Reading a nanobody interface, one step at a time

The target is PTS lactose/cellobiose transporter subunit IIA from an unclassified Faecalibacterium, possibly just one domain of it: MTEEMESILCELISAAGAARSSYIGAIQAAKTGQGDPAALMAEGDKYFEQAHDFHHDLLTKEGEGESQPVTLFAVHVEDQMMCAETFRILAQEFIDLYQSRDKK

The starting binder is a 119-residue nanobody: QVQLVESGGGLVQAGGSLRLSCAASGSIANVNNLGWYRQAPGKQRELVAAIDSDGFLHYADSVKGRFTISRDNAKNTVYLQMNSLKPGDTAVYYCNLIWLAGGERYKYWGQGTQVTVSS

Computed backbone of the complex, before any changes:
């Protein structure tokens, strides 16, 4: 793993983590009625787009060099992207569920 | 806006130790990444160590086992404990903070502190 790629991984994991936190926040806003679930989902989507942009940068850098070994750090970063995507999907389902209960 | 100020650099003999500090002008409790980078003359700035928002620690291979990054949220300070120093560790050391808020990304750097390791 080059040191330039390690810096991109730090950017990527930061954005993925922020996306996940925003999506979890959206669930809590829907659950408690405090805050704006749709705004928090939109904020999370901005961070998730940034994560995808850094991921594209990482893949571009890897394609310019020889193959790189899989490191524990790189695996950790990839699993945080998957977590953010999962929470994006689930958070919307939870928002819909809580909002359907409130309309009753 | 966050300001970062490094301190603790200096001249040290090979095999010695230094502890770098990075004082932030605001809270670091909820930042998304805290890092130390270094730049030797004529070389690119390189990552030395980082802490993510979940507390995962990452170290460059060249410093693993010798350097330790830590934080004290009450003091808004990030540390780099540097042991078993080698002449190749000579560089200006910068702390870095990544903050994501309101859908925006903010990246802050300190001005750096010089570390010189003599043989």
């Amino acid at each position: 793993m080059t040191e330039e790629m390690e810096s991109i991984l730090c950017e990527l994991i930061s954005a993925a983590g922020a996306a996940r936190s925003s999506y979890i926040g959206a669930i809590q806003a829907a659950k408690t009625g405090q805050g704006d679930p749709a705004a928090l989902m939109a904020e999370g989507d901005k961070y998730f787009e940034q994560a995808h942009d850094f991921h594209h940068d990482l893949l571009t850098k890897e394609g310019e060099g020889e193959s790189q070994p899989v490191t524990l750090f790189a695996v950790h970063v990839e699993d945080q992207m998957m977590c953010a995507e999962t929470f994006r999907i689930l958070a919307q389902e939870f928002i819909d569920l809580y909002q359907s209960r409130d309309k009753k | 806006q966050v300001q970062l100020v490094e301190s603790g650099g200096g001249l040290v003999q090979a095999g010695g130790s230094l502890r770098l500090s990075c004082a932030a002008s605001g809270s670091i409790a909820n930042v998304n990444n805290l890092g130390w980078y270094r730049q030797a003359p004529g070389k690119q700035r390189e990552l030395v160590a980082a802490i993510d928002s979940d507390g995962f620690l990452h170290y460059a291979d060249s410093v693993k086992g010798r350097f330790t990054i830590s934080r004290d949220n009450a003091k808004n300070t990030v540390y780099l404990q540097m042991n078993s120093l080698k002449p190749g560790d000579t560089a200006v050391y910068y702390c870095n903070l990544i903050w994501l808020a309101g859908g925006e990304r903010y990246k802050y750097w300190g001005q750096g502190t010089q570390v010189t390791v003599s043989s």

The site is almost entirely helical, taking in target residues between E3 and S22, E43 and F54, and L72 and Q80. Numbering runs sequentially along each chain, without an antibody scheme, and every substitution is in the binder. All structures and outcomes here come from computation, with nothing measured. The baseline is the best design so far.

In CDR1, N33 only grazes target C10 and S14. What does N33->L do? Predicted affinity rises, and this becomes the baseline. Leucine packs against C10, while binder R105 gains hydrogen bonds to target S14 and the backbone of E11. A nonpolar side chain probably suits the cysteine better than an amide does.

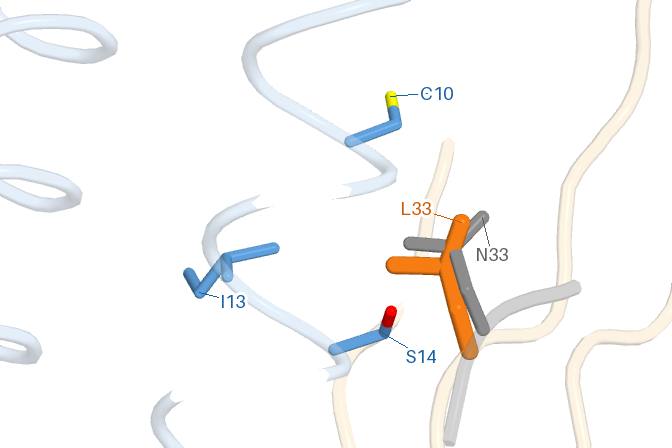
N33->L near target C10, I13 and S14, with the old side chain gray, the new one orange and target residues blue. Each close-up shows one of several predicted models, with close polar atoms joined by dashes; some don't hold up in repeat predictions, and the text doesn't count them.

L33 now rests on target C10, S53 has no steady contact, L100 lies against target S14, A18 and Y47, and the G103 backbone bonds to Y47. How do L33->D, S53->Q, L100->A and G103->I fare together? The variant ranks far lower and is dropped. The model cannot place it confidently. Charge against C10, lost packing at 100 or crowding at 103 could each contribute.

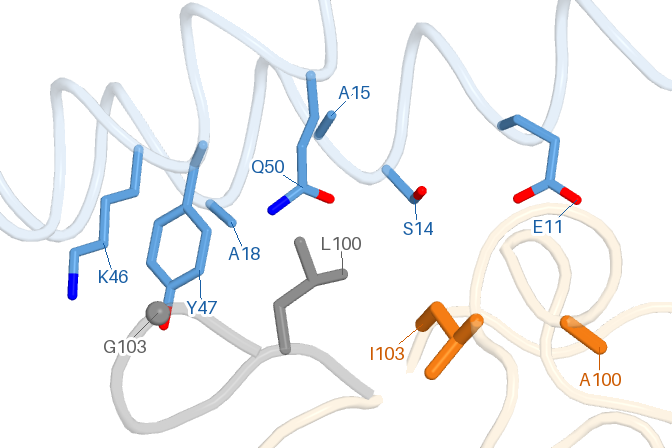
L100->A and G103->I, overlaid on the baseline pose, near target S14, A18 and Y47.

H58 in CDR2 leans on target F73. What follows from H58->Y? The ranking is about level, so histidine stays. Tyrosine also packs on F73, suggesting that either ring serves.

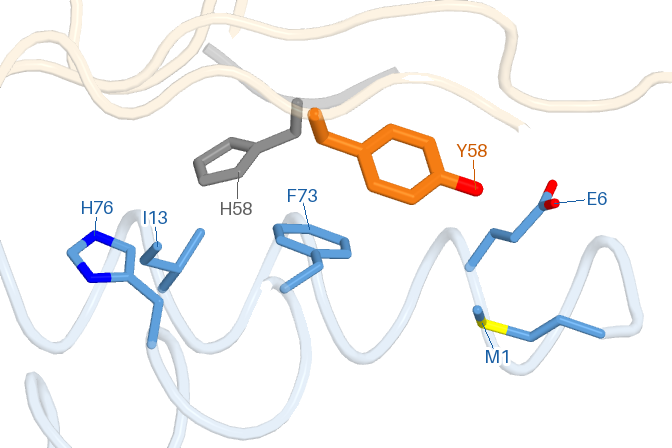
H58->Y near target E6 and F73.

D52 touches target I13 and hydrogen-bonds to H76, while S53 has no steady partner. D54 and K107 form salt bridges with target R20 and E11, respectively. What of D52->N, S53->T, D54->S and K107->L combined? By the model, this design is far less likely to bind, and the baseline stands. No reliable pose emerges. Removing three interface charges may be too much, but no single loss can be blamed.

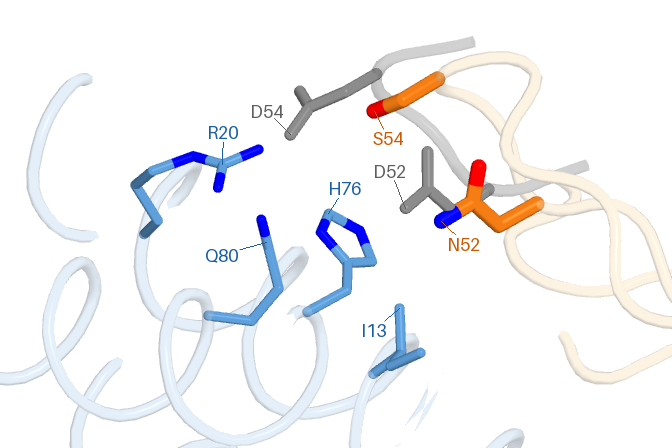
D52->N and D54->S near target I13, R20, H76 and Q80.

In CDR3, L100 packs on target S14, A18 and Y47. The backbones of A101, G102 and G103 all bond to Y47, and G102 also bonds to target E43. How does the loop respond to L100->G, A101->D, G102->S and G103->E? The calculation strongly disfavors the set, which is discarded. Its pose is uncertain. Plausibly the new acids repel E43, or the loop loses its packing and the shape that its glycines allow.

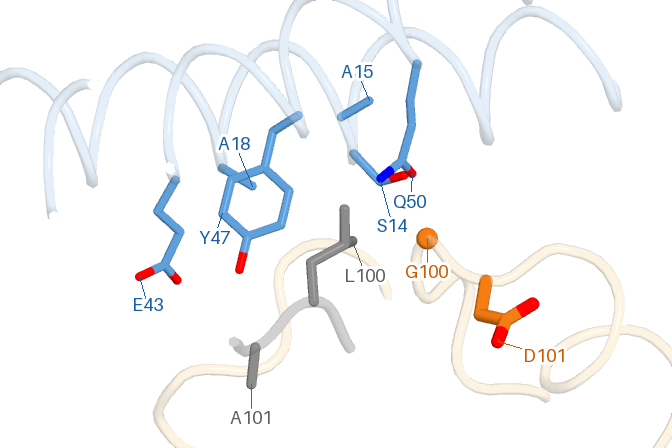
L100->G and A101->D, overlaid on the baseline pose, near target A18, E43 and Y47.

A101 meets target Y47 through a backbone hydrogen bond. What happens with A101->P alone? Predicted affinity falls steeply, so alanine remains. The complex has no dependable pose. Proline lacks a backbone NH and restricts the chain's angles, either of which could disrupt the loop's fit against Y47.

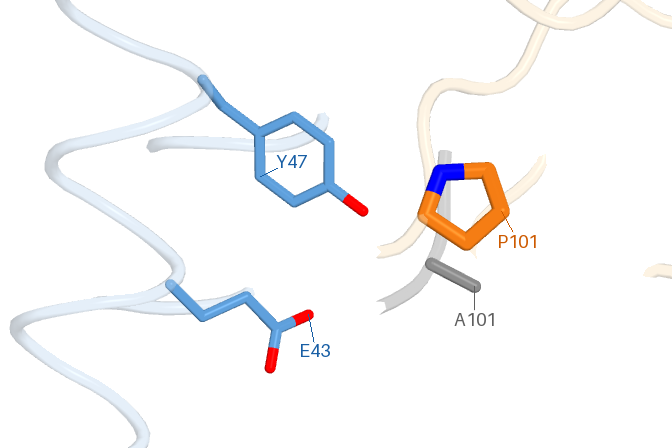
A101->P near target E43 and Y47.

S53 in CDR2 has no lasting contact with the target. What is the effect of S53->G? The prediction hardly moves, and serine is kept. Glycine makes no steady contact either, so the hydroxyl appears dispensable.

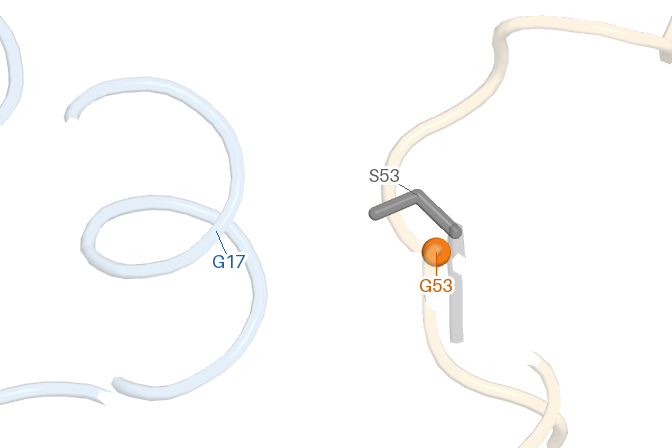
S53->G near target G17.

N32 packs on target S14, L100 lies on target S14, A18 and Y47, and neither L34 nor W99 steadily touches the target. Where do N32->S, L34->A, W99->L and L100->Q lead? This design is expected to be a stronger binder, and all four substitutions enter the baseline.

S32 hydrogen-bonds to S14. Q100 keeps the packing on A18 and Y47 and adds a hydrogen bond to the A18 backbone, while A34 and L99 remain out of contact. Elsewhere, binder L33 reaches target I13 and the binder's E104 backbone bonds to Y47, though G102 loses its bond to target E43. Adding polar bonds while retaining packing may explain the gain, but credit belongs to the group.

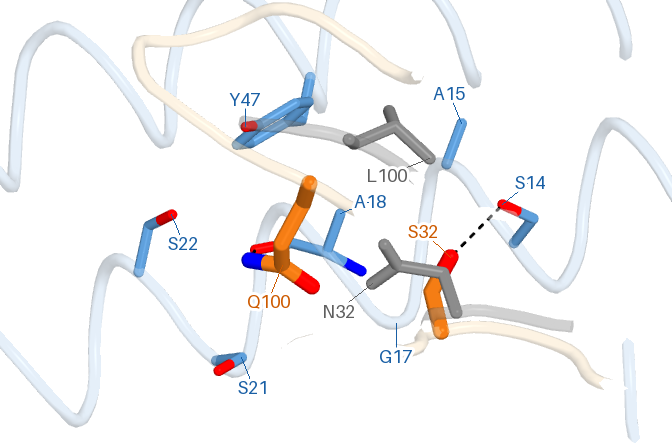
L100->Q and N32->S near target S14, A18 and Y47.

L57 in CDR2 has no steady target partner. What does the model make of L57->P? It ranks higher and is carried forward. Proline makes no steady contact either, and binder I98 loses its packing on target S14, so the contacts do not explain the result. Proline might stiffen the backbone between the contact residues F56 and H58.

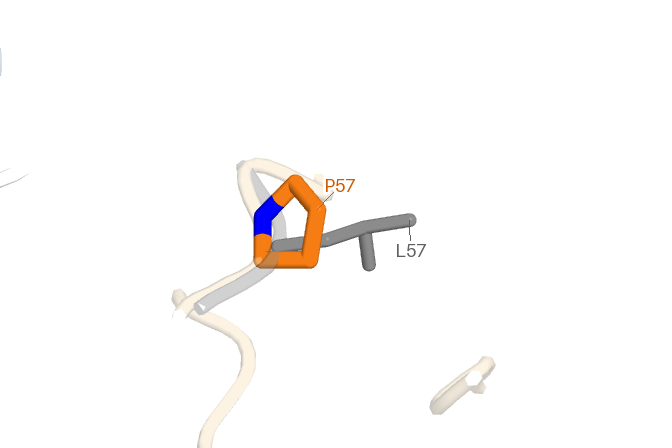
L57->P, with no target residue close enough to draw.

In this baseline, H58 packs on target E6 and F73 and hydrogen-bonds to E6. How does H58->Y fare here? Predicted affinity is essentially unchanged, and histidine is retained. Tyrosine preserves those interactions and also touches target M1, a contact that seems to add little.

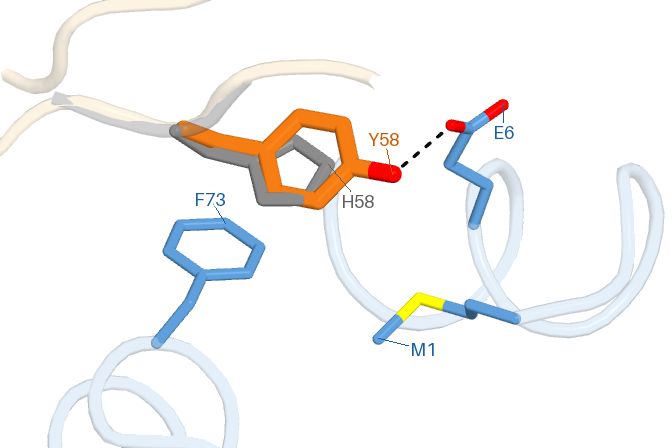
H58->Y near target M1, E6 and F73.

Y59 makes no consistent contact with the target. What comes of Y59->S? The two designs rank about equally, leaving the baseline as it is. Serine also stays out of contact. Binder D61 gains a bond to the target's M1 backbone and binder R105 loses packing on target S14, with no evident net effect.

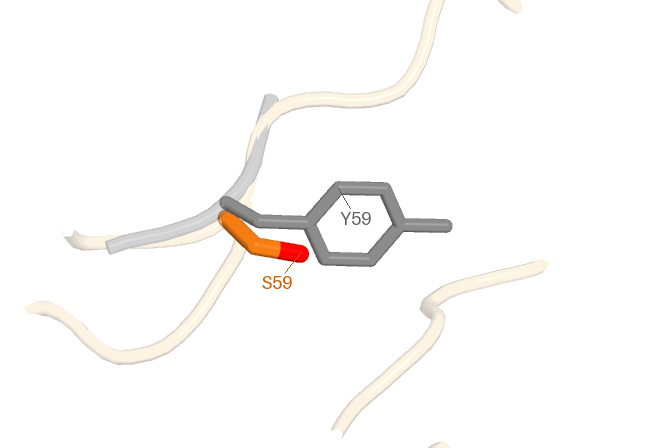
Y59->S, with no target residue close enough to draw.

L33 covers target C10 and I13. How does L33->V compare? It is expected to be a weaker binder, so leucine stays. Valine touches target S14 instead, and binder Q100 loses its bond to the target's A18 backbone. Valine is probably too short for the patch, which suggests that reach matters alongside nonpolar character.

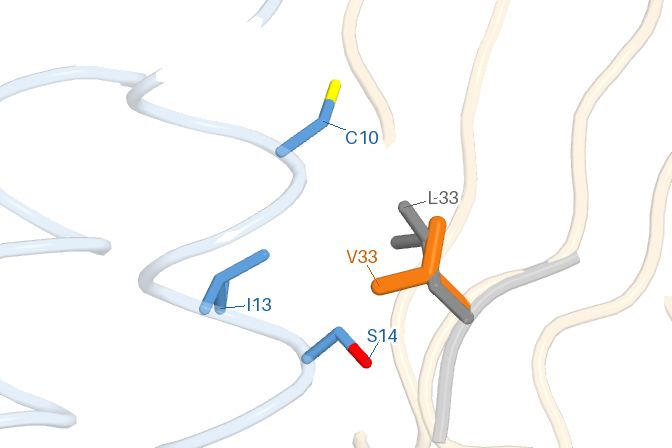
L33->V near target C10, I13 and S14.

D54 forms a salt bridge with target R20 and a hydrogen bond with Q80. What does reversing its charge with D54->K do? The calculation shows no clear preference, and aspartate remains. Lysine packs on Q80 but puts a positive charge near R20. The salt bridge apparently contributes little, perhaps because water screens these charges. Its loss alone is therefore unlikely to explain the earlier result involving D54->S.

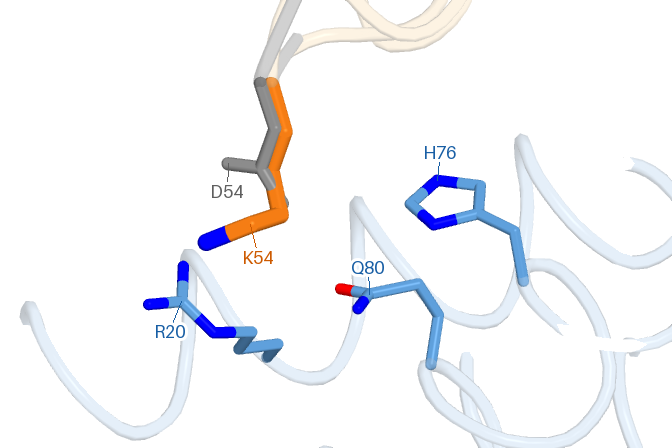
D54->K near target R20, H76 and Q80.

F56 in CDR2 sits against target L72, F73 and H76. What is the result of F56->Q? The design is less likely to bind, by the model, and is set aside. Of those partners, glutamine keeps only H76. The broad phenyl ring likely covers the nonpolar L72 and F73 in a way that a slender amide cannot.

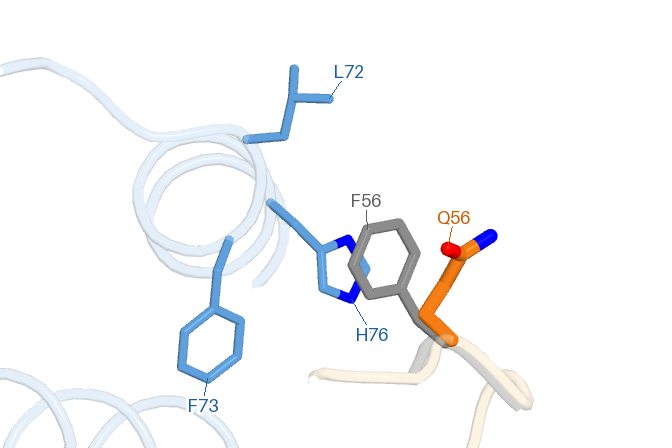
F56->Q near target L72, F73 and H76.

Y59 still lacks a steady partner on the target. How does Y59->K turn out? Predicted affinity holds about even, and the baseline keeps tyrosine. Lysine finds no partner either, consistent with a position outside the interface.

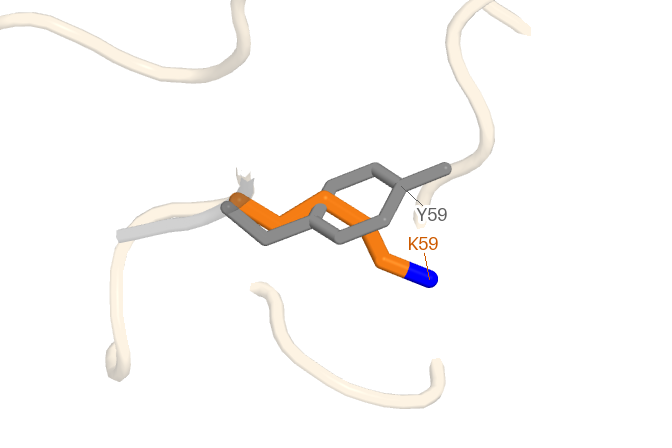
Y59->K, with no target residue close enough to draw.

L33 packs on target C10 and I13, and A50 just brushes C10. G102 lightly touches target E43, K46 and Y47, while the G103 backbone bonds to target Y47 and Q50. What do L33->Y, A50->R, G102->T and G103->E do together? The variant ranks far lower and is not adopted. The model finds no convincing placement. Every substitution adds bulk, so crowding near C10 or Y47 is plausible, though none is isolated.

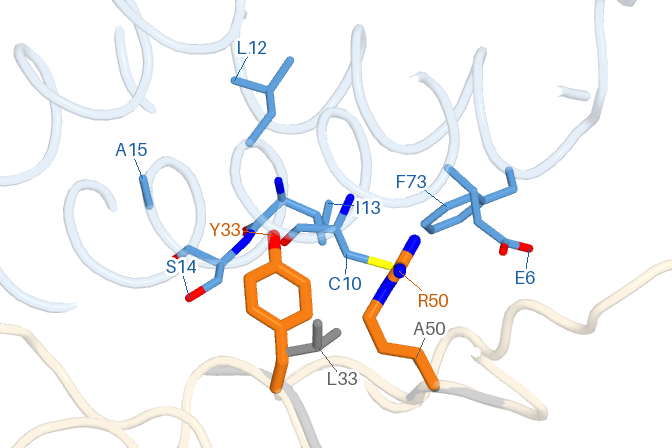
L33->Y and A50->R, overlaid on the baseline pose, near target E6, C10, I13 and S14.

The best design overall carries N32->S, N33->L, L34->A, L57->P, W99->L and L100->Q. It ranks far above the start and has a confidently predicted interface.

Its sequence is: QVQLVESGGGLVQAGGSLRLSCAASGSIANVSLAGWYRQAPGKQRELVAAIDSDGFPHYADSVKGRFTISRDNAKNTVYLQMNSLKPGDTAVYYCNLILQAGGERYKYWGQGTQVTVSS

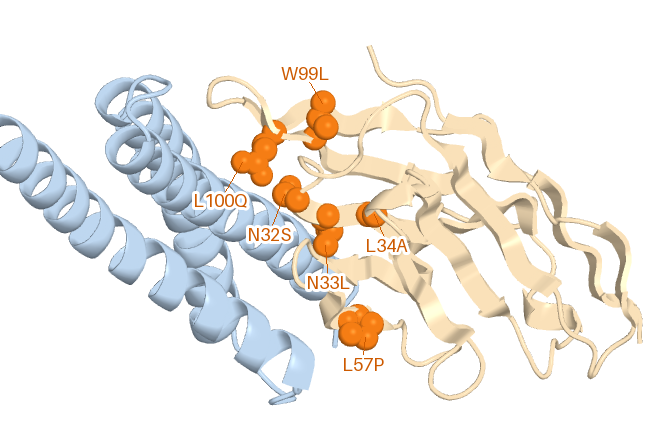
The final complex, with the target pale blue, the binder pale orange and side chains that differ from the start as orange spheres.

For this target, the predictions favor two nonpolar contacts: leucine at binder position 33 over target C10 and I13, and phenylalanine at 56 over target L72, F73 and H76. Valine at 33 and glutamine at 56 are disfavored. At 58, histidine and tyrosine serve about equally against target E6 and F73. Proline is favored at 57, though it has no steady contact.

Binder S32 and Q100, favored as part of a group, hydrogen-bond to target S14 and the A18 backbone, respectively. Binder D52 bonds to target H76, and binder R105 and K107 pair with target E11, but their individual worth is untested. Positions 53, 54 and 59 tolerate the single substitutions tried.

CDR3 meets target Y47 through backbone bonds at 101, 103 and 104, and the predictions favor leaving that stretch intact. Avoid proline at 101, and be wary of replacing the glycines at 102 and 103, since every combination that does so ranks far lower.